Designing a nanobody against a DUF4469 domain-containing protein

The target, a DUF4469 domain-containing protein from the Patescibacteria group: MSDLKLEFLTLCDFAMTSSEGKLSVIGMFDRMFITQTPAKFLRFFIVAIISGKPDSEVKITYSVQSPVKKETLNPKEVNVKIGSGGRANLIVDVANFPLPETGEYKLFILANGKSLGSNSFFVSKTSTPSNKKTVN

The starting nanobody, numbered sequentially rather than by an antibody scheme: QVQLVESGGGLVQAGGSLRLSCTASGRTDEISRNAWFRQAPGKEREFLATVSRSDGYTYYMDSVKGRFTISRDKGKNTVYLQMDSLKPEDTAVYYCTAMEKSANLRAYWGQGTQVTVSS

The predicted pose of the binder on its target:
Amino acid sequence: MSDLKLEFLTLCDFAMTSSEGKLSVIGMFDRMFITQTPAKFLRFFIVAIISGKPDSEVKITYSVQSPVKKETLNPKEVNVKIGSGGRANLIVDVANFPLPETGEYKLFILANGKSLGSNSFFVSKTSTPSNKKTVN
Amino acid sequence: QVQLVESGGGLVQAGGSLRLSCTASGRTDEISRNAWFRQAPGKEREFLATVSRSDGYTYYMDSVKGRFTISRDKGKNTVYLQMDSLKPEDTAVYYCTAMEKSANLRAYWGQGTQVTVSS
């Protein structure tokens, strides 16, 4: 069994890693507001921290399911190298994300075909125009 | 490898404006985003704004939104920070960054340029 573990998973407005490996996560959120369906969320980032065997390589797959269990972000695959300290940062830039309905969406992370975990975010309707930019 | 050089810093009166420039050289085709940070004496480095190279999408921190504008000149591999309505609390060393297309967005940093806003 691998000892891979999902240590952190969030959505945010922006993220980056410094040359020293420090992760910056700006504007974390778990709720989006829209005035009508369908809608699109123009931009956000997915941030994950994965721990495992130092200096190993892992294949990471990420995907999102809508409240009706339909994939709204097709599964994406990336090879990630675990650092000498046993951790890796994964930062995904997501643009024009479809929001066909309100409710609970689930973000899934798999490593080497095996589920590491998931996190939820929520899309709510509002009568006050948030124009999908305000998600704090 | 990517090298970044900032310019345009200096001394300016409160309420004034400055435009910072950041010119990239080297493997600039590997850059996915640019950003500006600043660091005031005794404070932690602060993210200000970012721009995507692929579609020009921008994001600003609330402290500078409406006053600062990040932009790119695609032809010259240059990123700008237009700073308007400057305040003494904007006094800091300003750094530009360039982030790779890699999975964890490795960043390159310039050496910084000093901006001093007098009251």

All structures and binding outcomes here are computed predictions, not measurements.

1. Is the Met99Ile/Glu100Pro/Ser102Thr/Arg106Lys mutant predicted to enhance binding? No, predicted binding is essentially unaltered. In the binder's CDR3, Ile99 rests on target Phe14 and Met16 as methionine does, and positions 100 and 102 still make no lasting contact. Lys106 reaches target Ser18, Ser19 and Gly21, but binder Asn104 loses its hydrogen bond to target Thr17 and binder Leu105 leaves target Ile91. Gains and losses may cancel. The starting design remains the template, the best design so far, from which each mutant is made.

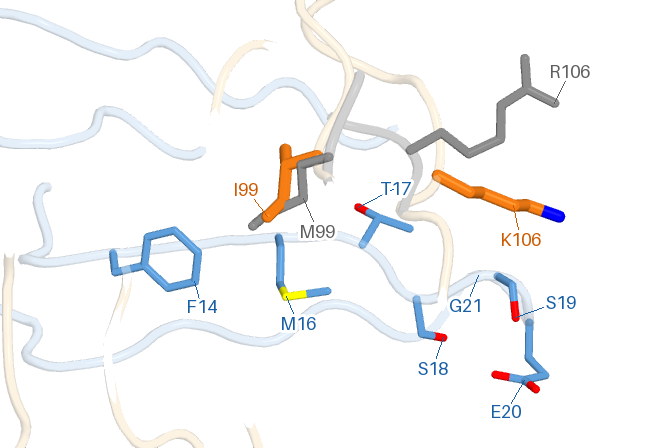
Arg106Lys and Met99Ile, with old side chains in gray and new ones in orange, beside target Phe14, Met16, Ser18, Ser19 and Gly21 in blue. In every panel, a dashed line is a polar contact in that particular model; the discussion ignores those that don't recur across predictions.

2. After Arg33Glu/Ser52Thr/Tyr59Phe/Leu105Phe, how well is this binder expected to bind? Probably about as well as before. In CDR1, Arg33 pairs with target Asp93 but sits near the positive target Arg43; glutamate simply reverses the problem. Phe105 extends its packing from target Ile91 to Phe14, Met16 and Phe45. In CDR2, however, Phe59 lacks tyrosine's hydrogen bond to target Asp13, Thr52 only grazes target Arg43, and Asp55 loses its salt bridge to that arginine. The template stays.

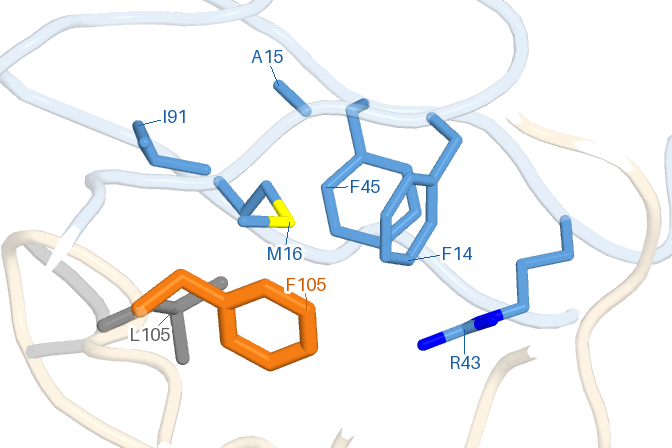
Leu105Phe among target Phe14, Met16, Phe45 and Ile91.

3. Is Tyr59Asp/Asn104Thr/Leu105Phe a neutral change as far as predicted binding goes? No, it is detrimental, and the template is kept. The mutant has no reliably modelled position on the target, so its contacts cannot explain the result. One plausible cost is that Asp59 puts a negative charge where tyrosine hydrogen-bonds to the negative target Asp13.

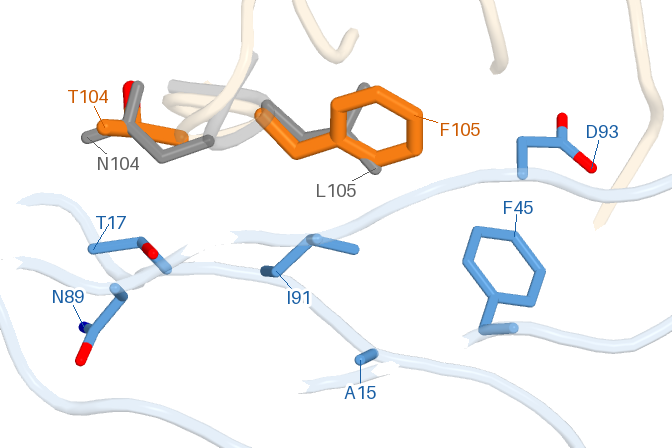
Leu105Phe and Asn104Thr with target Thr17, Phe45, Asn89 and Ile91.

4. Will Asn104Asp/Ala107Tyr let the binder engage the target more strongly in the model? Yes, far more strongly. Where Ala107 only brushes the target, Tyr107 lies along target Met16, Thr17 and Ser18 and pairs its backbone with that of Thr17. Asp104 keeps the backbone hydrogen bond to target Thr17 and the contact with Asn89, and now also packs against Thr17. A closer fit of CDR3 to this strand seems to outweigh hydrogen bonds lost from binder Ser52 and Tyr59, though neither replacement can be credited alone. This mutant becomes the template.

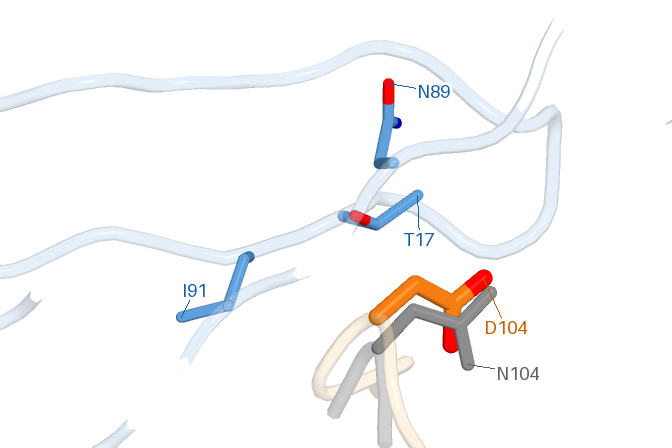
Asn104Asp beside target Thr17, Asn89 and Ile91.

5. Would the Asp55Tyr/Tyr59Gly/Ala103Val/Leu105Arg mutant be expected to bind less well than the template? Yes, its predicted binding is much weaker. Tyr55 forfeits the salt bridge to target Arg43, and Gly59 has no side chain to cover target Asp13, Phe14 and Ile26. Arg105 stays on target Ile91 but leaves Phe14, bringing a charge to a largely nonpolar patch. A new contact between Val103 and target Val78 apparently cannot compensate, and nothing is carried forward.

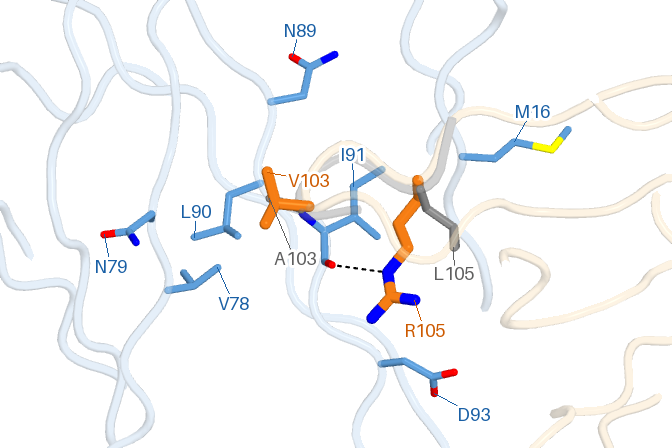
Leu105Arg and Ala103Val with target Met16, Val78, Ile91 and Asp93.

6. Assuming the Arg33Trp/Ser52Ala/Arg106Lys mutant were built, would it be expected to beat the template at binding? Most likely, yes. Trp33 gives up the salt bridge to target Asp93 but spreads its ring over target Phe14, Arg43 and Phe45. Being uncharged, it presumably also relieves repulsion from Arg43. Ala52, like serine, hardly reaches that arginine, while Lys106 keeps contact with target Ser19 but loses the hydrogen bond there and the packing on Thr17. All three replacements enter the template.

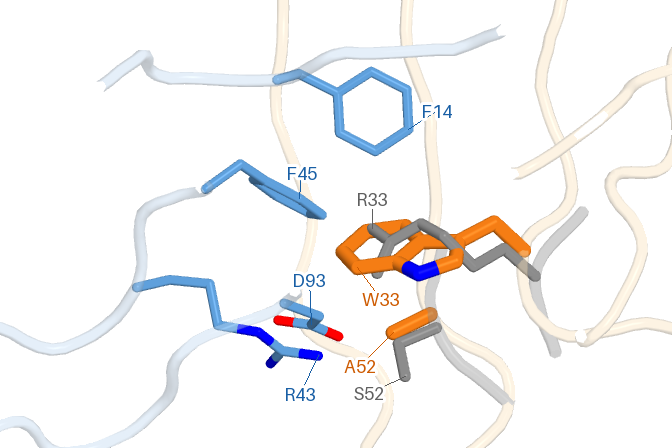
Arg33Trp and Ser52Ala with target Phe14, Arg43, Phe45 and Asp93.

7. Does the Asp55Arg/Lys106Arg mutant enhance predicted binding? No, it greatly reduces it. Arg55 loses the salt bridge to target Arg43 and merely skims target Asn96. Arg106 adds hydrogen bonds to the backbone of target Ser18 and Ser19, so the charge reversal in CDR2 is the likelier cause. The template is unchanged.

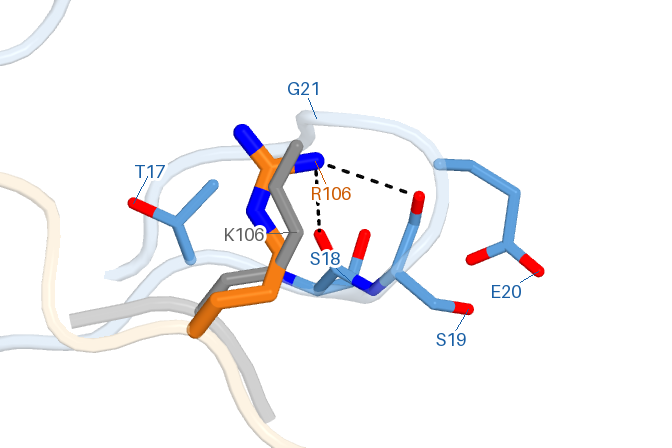
Lys106Arg beside the target stretch from Thr17 to Gly21.

8. After Asp55Thr/Leu105Tyr, how well is the binder predicted to bind? Probably far less well than before. Thr55 hydrogen-bonds to target Arg43 but offers no opposite charge. Tyr105 trades target Phe14 for Phe45 and a hydrogen bond to Asp93, while binder Tyr107 loses its backbone pairing with target Thr17 and binder Lys106 leaves target Ser19. Both the missing salt bridge and a loosened CDR3 may contribute. Neither replacement is kept.

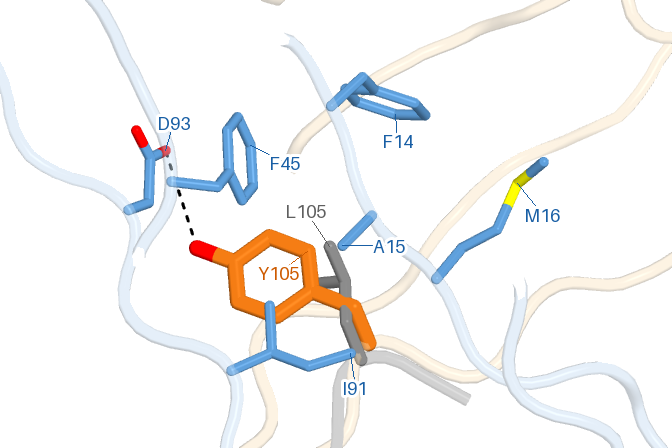
Leu105Tyr among target Phe14, Phe45, Ile91 and Asp93.

9. Is Trp33Phe/Asp55Val/Tyr59Trp/Asp104Asn expected to be neutral for binding? No, it is predicted to be highly detrimental. No dependable complex emerges, so only the old contacts offer clues. Valine cannot form the salt bridge to target Arg43, and the rings facing target Phe14 and Asp13 both change size. The template stands.

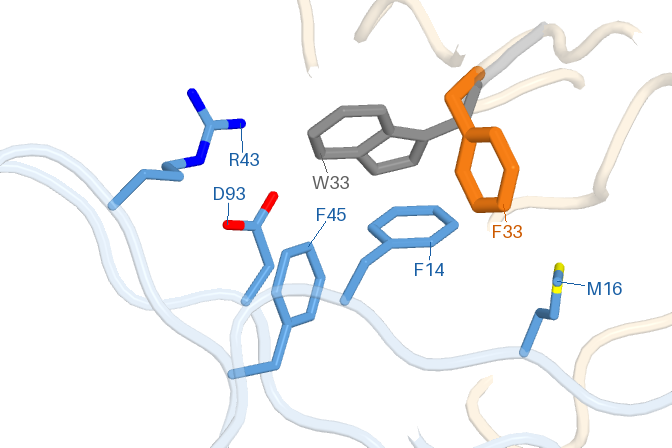
Trp33Phe, laid onto the template's pose, with target Phe14, Arg43, Phe45 and Asp93.

10. Will Ala103Val/Lys106Arg/Tyr107Phe let the modelled binder engage the target more strongly? No, it is predicted to engage about as strongly. Phe107 covers target Met16, Thr17 and Ser18 just as tyrosine does, suggesting that the hydroxyl is dispensable. Val103 adds a contact with target Val78, and Arg106 a hydrogen bond to the backbone of target Ser19, without evident benefit. The tolerance of Arg106 here supports blaming Asp55Arg in mutant 7. The template stays.

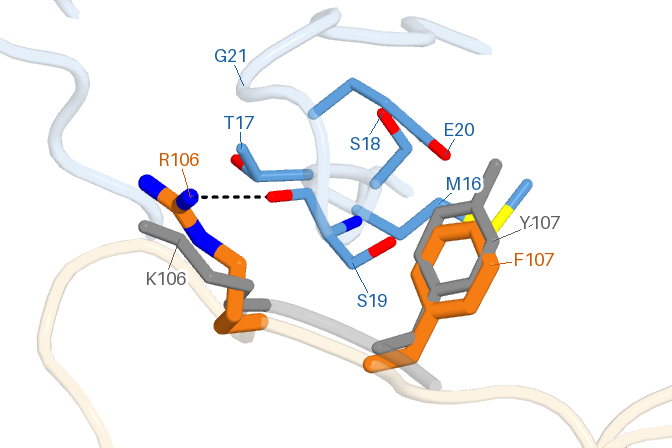
Tyr107Phe and Lys106Arg along the target stretch from Met16 to Gly21.

11. Would the Tyr59Lys/Asp104Tyr/Leu105Thr/Tyr107His mutant be predicted to bind less well than the template? Yes, it is expected to bind far more weakly. Lys59 forms a salt bridge with target Asp13, but the binder shifts. Tyr104 moves from target Thr17 and Asn89 to Asn79 and Val80, and the small, polar Thr105 lets go of target Phe14, Thr17 and Ile91. His107 still hydrogen-bonds to target Thr17, though no longer backbone to backbone. Disrupted pairing of CDR3 is a likely cause, and the mutant is set aside.

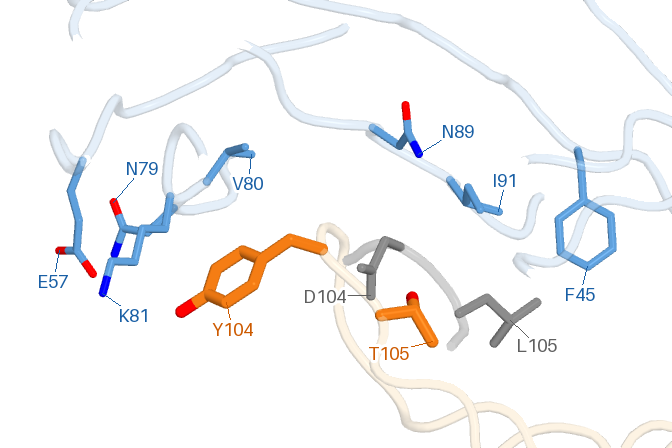
Asp104Tyr and Leu105Thr with target Asn79, Val80, Asn89 and Ile91.

12. If Tyr57Gln/Tyr59Asn/Met99Trp/Leu105Met were built, would it be expected to beat the template at binding? Probably not; it is predicted to fall far short. Its placement is too uncertain to read contacts from. The replacements remove the CDR2 rings that lean on target Arg43, Asp13 and Ile26, and Trp99 may be too bulky beside target Phe14 and Met16, but no single cause can be established. The template is retained.

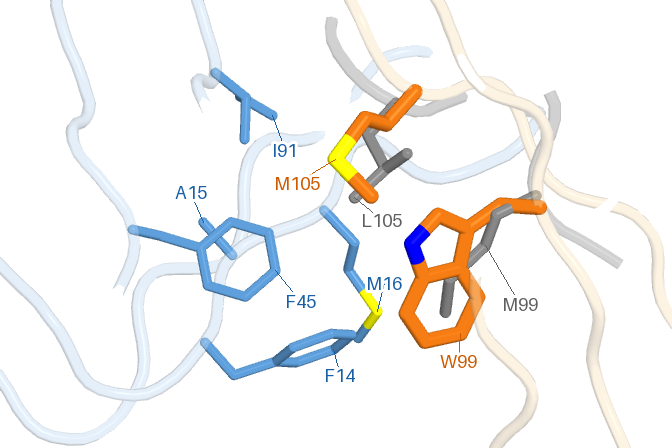
Leu105Met and Met99Trp with target Phe14, Met16, Phe45 and Ile91.

13. Does Asp104Gln/Leu105Ile/Tyr108His enhance modelled binding? No, it reduces it sharply. Gln104 leaves target Thr17 and Asn89 for the backbone of target Lys81. Ile105 retains target Ile91 but loses Phe14 and the backbone pairing with Thr17, perhaps because a side chain branched near the backbone fits poorly here. Binder positions 106 and 108 both lose contact with target Ser19. CDR3 again appears to peel away from the strand, and the template stays.

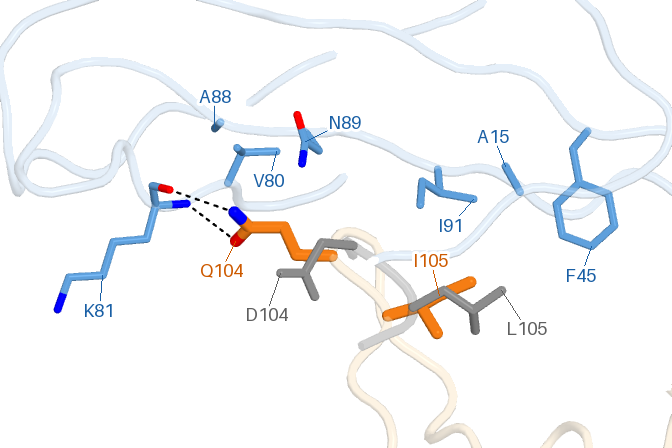
Leu105Ile and Asp104Gln with target Phe45, Lys81, Asn89 and Ile91.

14. After Met99Val/Glu100Leu/Leu105Met/Tyr107Ala, how well is this binder expected to bind? Probably better than before. The flexible, nonpolar Met105 keeps target Ile91 and the backbone pairing with Thr17 while exchanging Phe14 for Phe45. Ala107 covers less than tyrosine, yet still touches target Met16 and pairs with the backbones of both Thr17 and Ser19. Val99 keeps target Met16 but not Phe14, and Leu100, like glutamate, makes no stable contact. Elsewhere, binder Trp33 gains a hydrogen bond to target Asp93 and binder Trp109 returns to target Met16, although some packing on target Ile26 is lost. The credit cannot be divided, and all four replacements join the template.

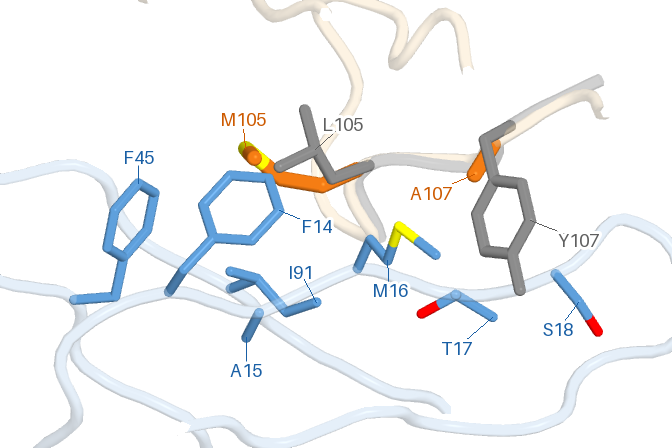
Leu105Met and Tyr107Ala with target Met16, Thr17, Phe45 and Ile91.

15. Is Trp33Arg/Ala52Ser a neutral change for predicted binding? No, it is detrimental. Arg33 recovers the salt bridge to target Asp93, and Ser52 a hydrogen bond to target Arg43. However, a like charge replaces the ring packed against Arg43, which plausibly costs more. Because this undoes part of mutant 6 while leaving Lys106, it supports the value of Trp33 and Ala52 as a pair. Both stay in the template.

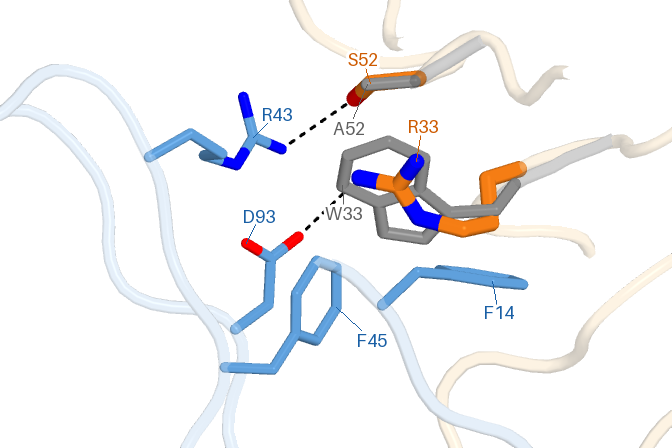
Trp33Arg and Ala52Ser with target Phe14, Arg43, Phe45 and Asp93.

16. Will Ala35Tyr/Val99Pro/Met105Glu/Lys106Ile let the modelled binder engage the target more strongly? No, it is predicted to engage far less strongly. Without a trustworthy complex, the reasons are conjecture. Glu105 would put a charge against target Phe45 and Ile91, Tyr35 in CDR1 might crowd target Phe14, which alanine scarcely reaches, and Pro99 could distort CDR3. The template is unchanged.

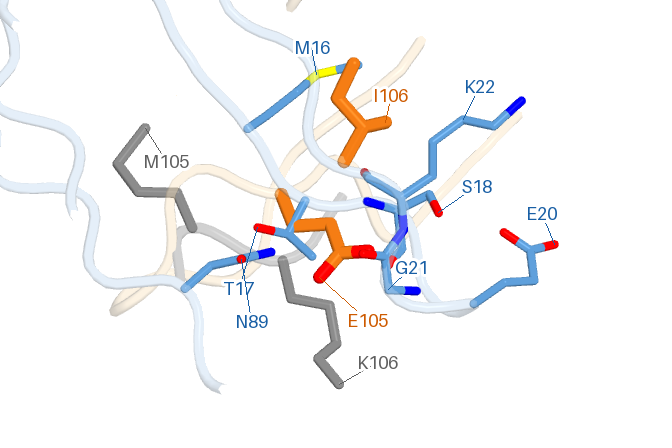
Met105Glu and Lys106Ile, laid onto the template's pose, with target Met16, Thr17, Ser18 and Asn89.

The best design overall is mutant 14, predicted to bind far better than the starting nanobody, with a confidently modelled interface. It carries Arg33Trp/Ser52Ala/Met99Val/Glu100Leu/Asn104Asp/Leu105Met/Arg106Lys, with position 107 back at alanine.

Its sequence: QVQLVESGGGLVQAGGSLRLSCTASGRTDEISWNAWFRQAPGKEREFLATVARSDGYTYYMDSVKGRFTISRDKGKNTVYLQMDSLKPEDTAVYYCTAVLKSADMKAYWGQGTQVTVSS

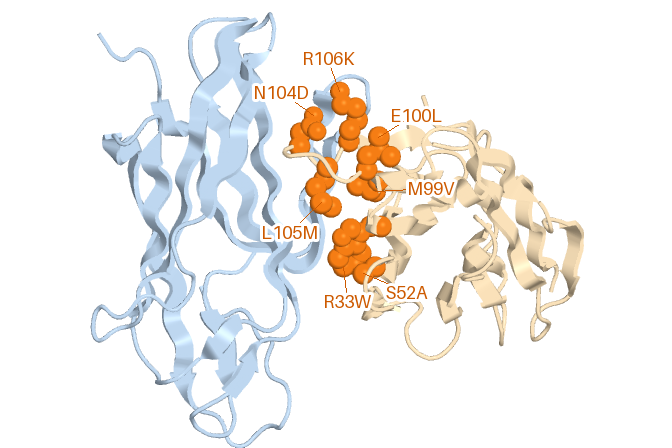
The whole final complex, with the target in pale blue, the binder in pale orange and the side chains that differ from the start as orange spheres.

Around target Arg43, the predictions favor a large, uncharged ring at binder position 33 and a negative charge at 55. Trp33, accompanied by Ala52, spans target Phe14, Arg43, Phe45 and Asp93, where a charge of either sign meets a like charge. Asp55 supplies the salt bridge, with Tyr57 packed on the same arginine, and every mutant lacking Asp55 fares far worse, though each has other replacements too. Binder position 59 suits tyrosine, or possibly phenylalanine, against target Asp13.

In CDR3, the predictions favor side chains that let the backbone pair with target Thr17, Ser19 and Ile91. That means aspartate at 104 and methionine or leucine at 105, while 107 accepts alanine, tyrosine or phenylalanine in the combinations tried. A modest nonpolar residue at 99 joins framework Phe37, Phe47 and Trp109 in covering target Phe14, Met16 and Ile26. The combined replacements suggest avoiding charged, polar or beta-branched side chains at 105, larger ones at 104, and anything that pulls CDR3 away from target Thr17 or breaks the salt bridge to target Arg43.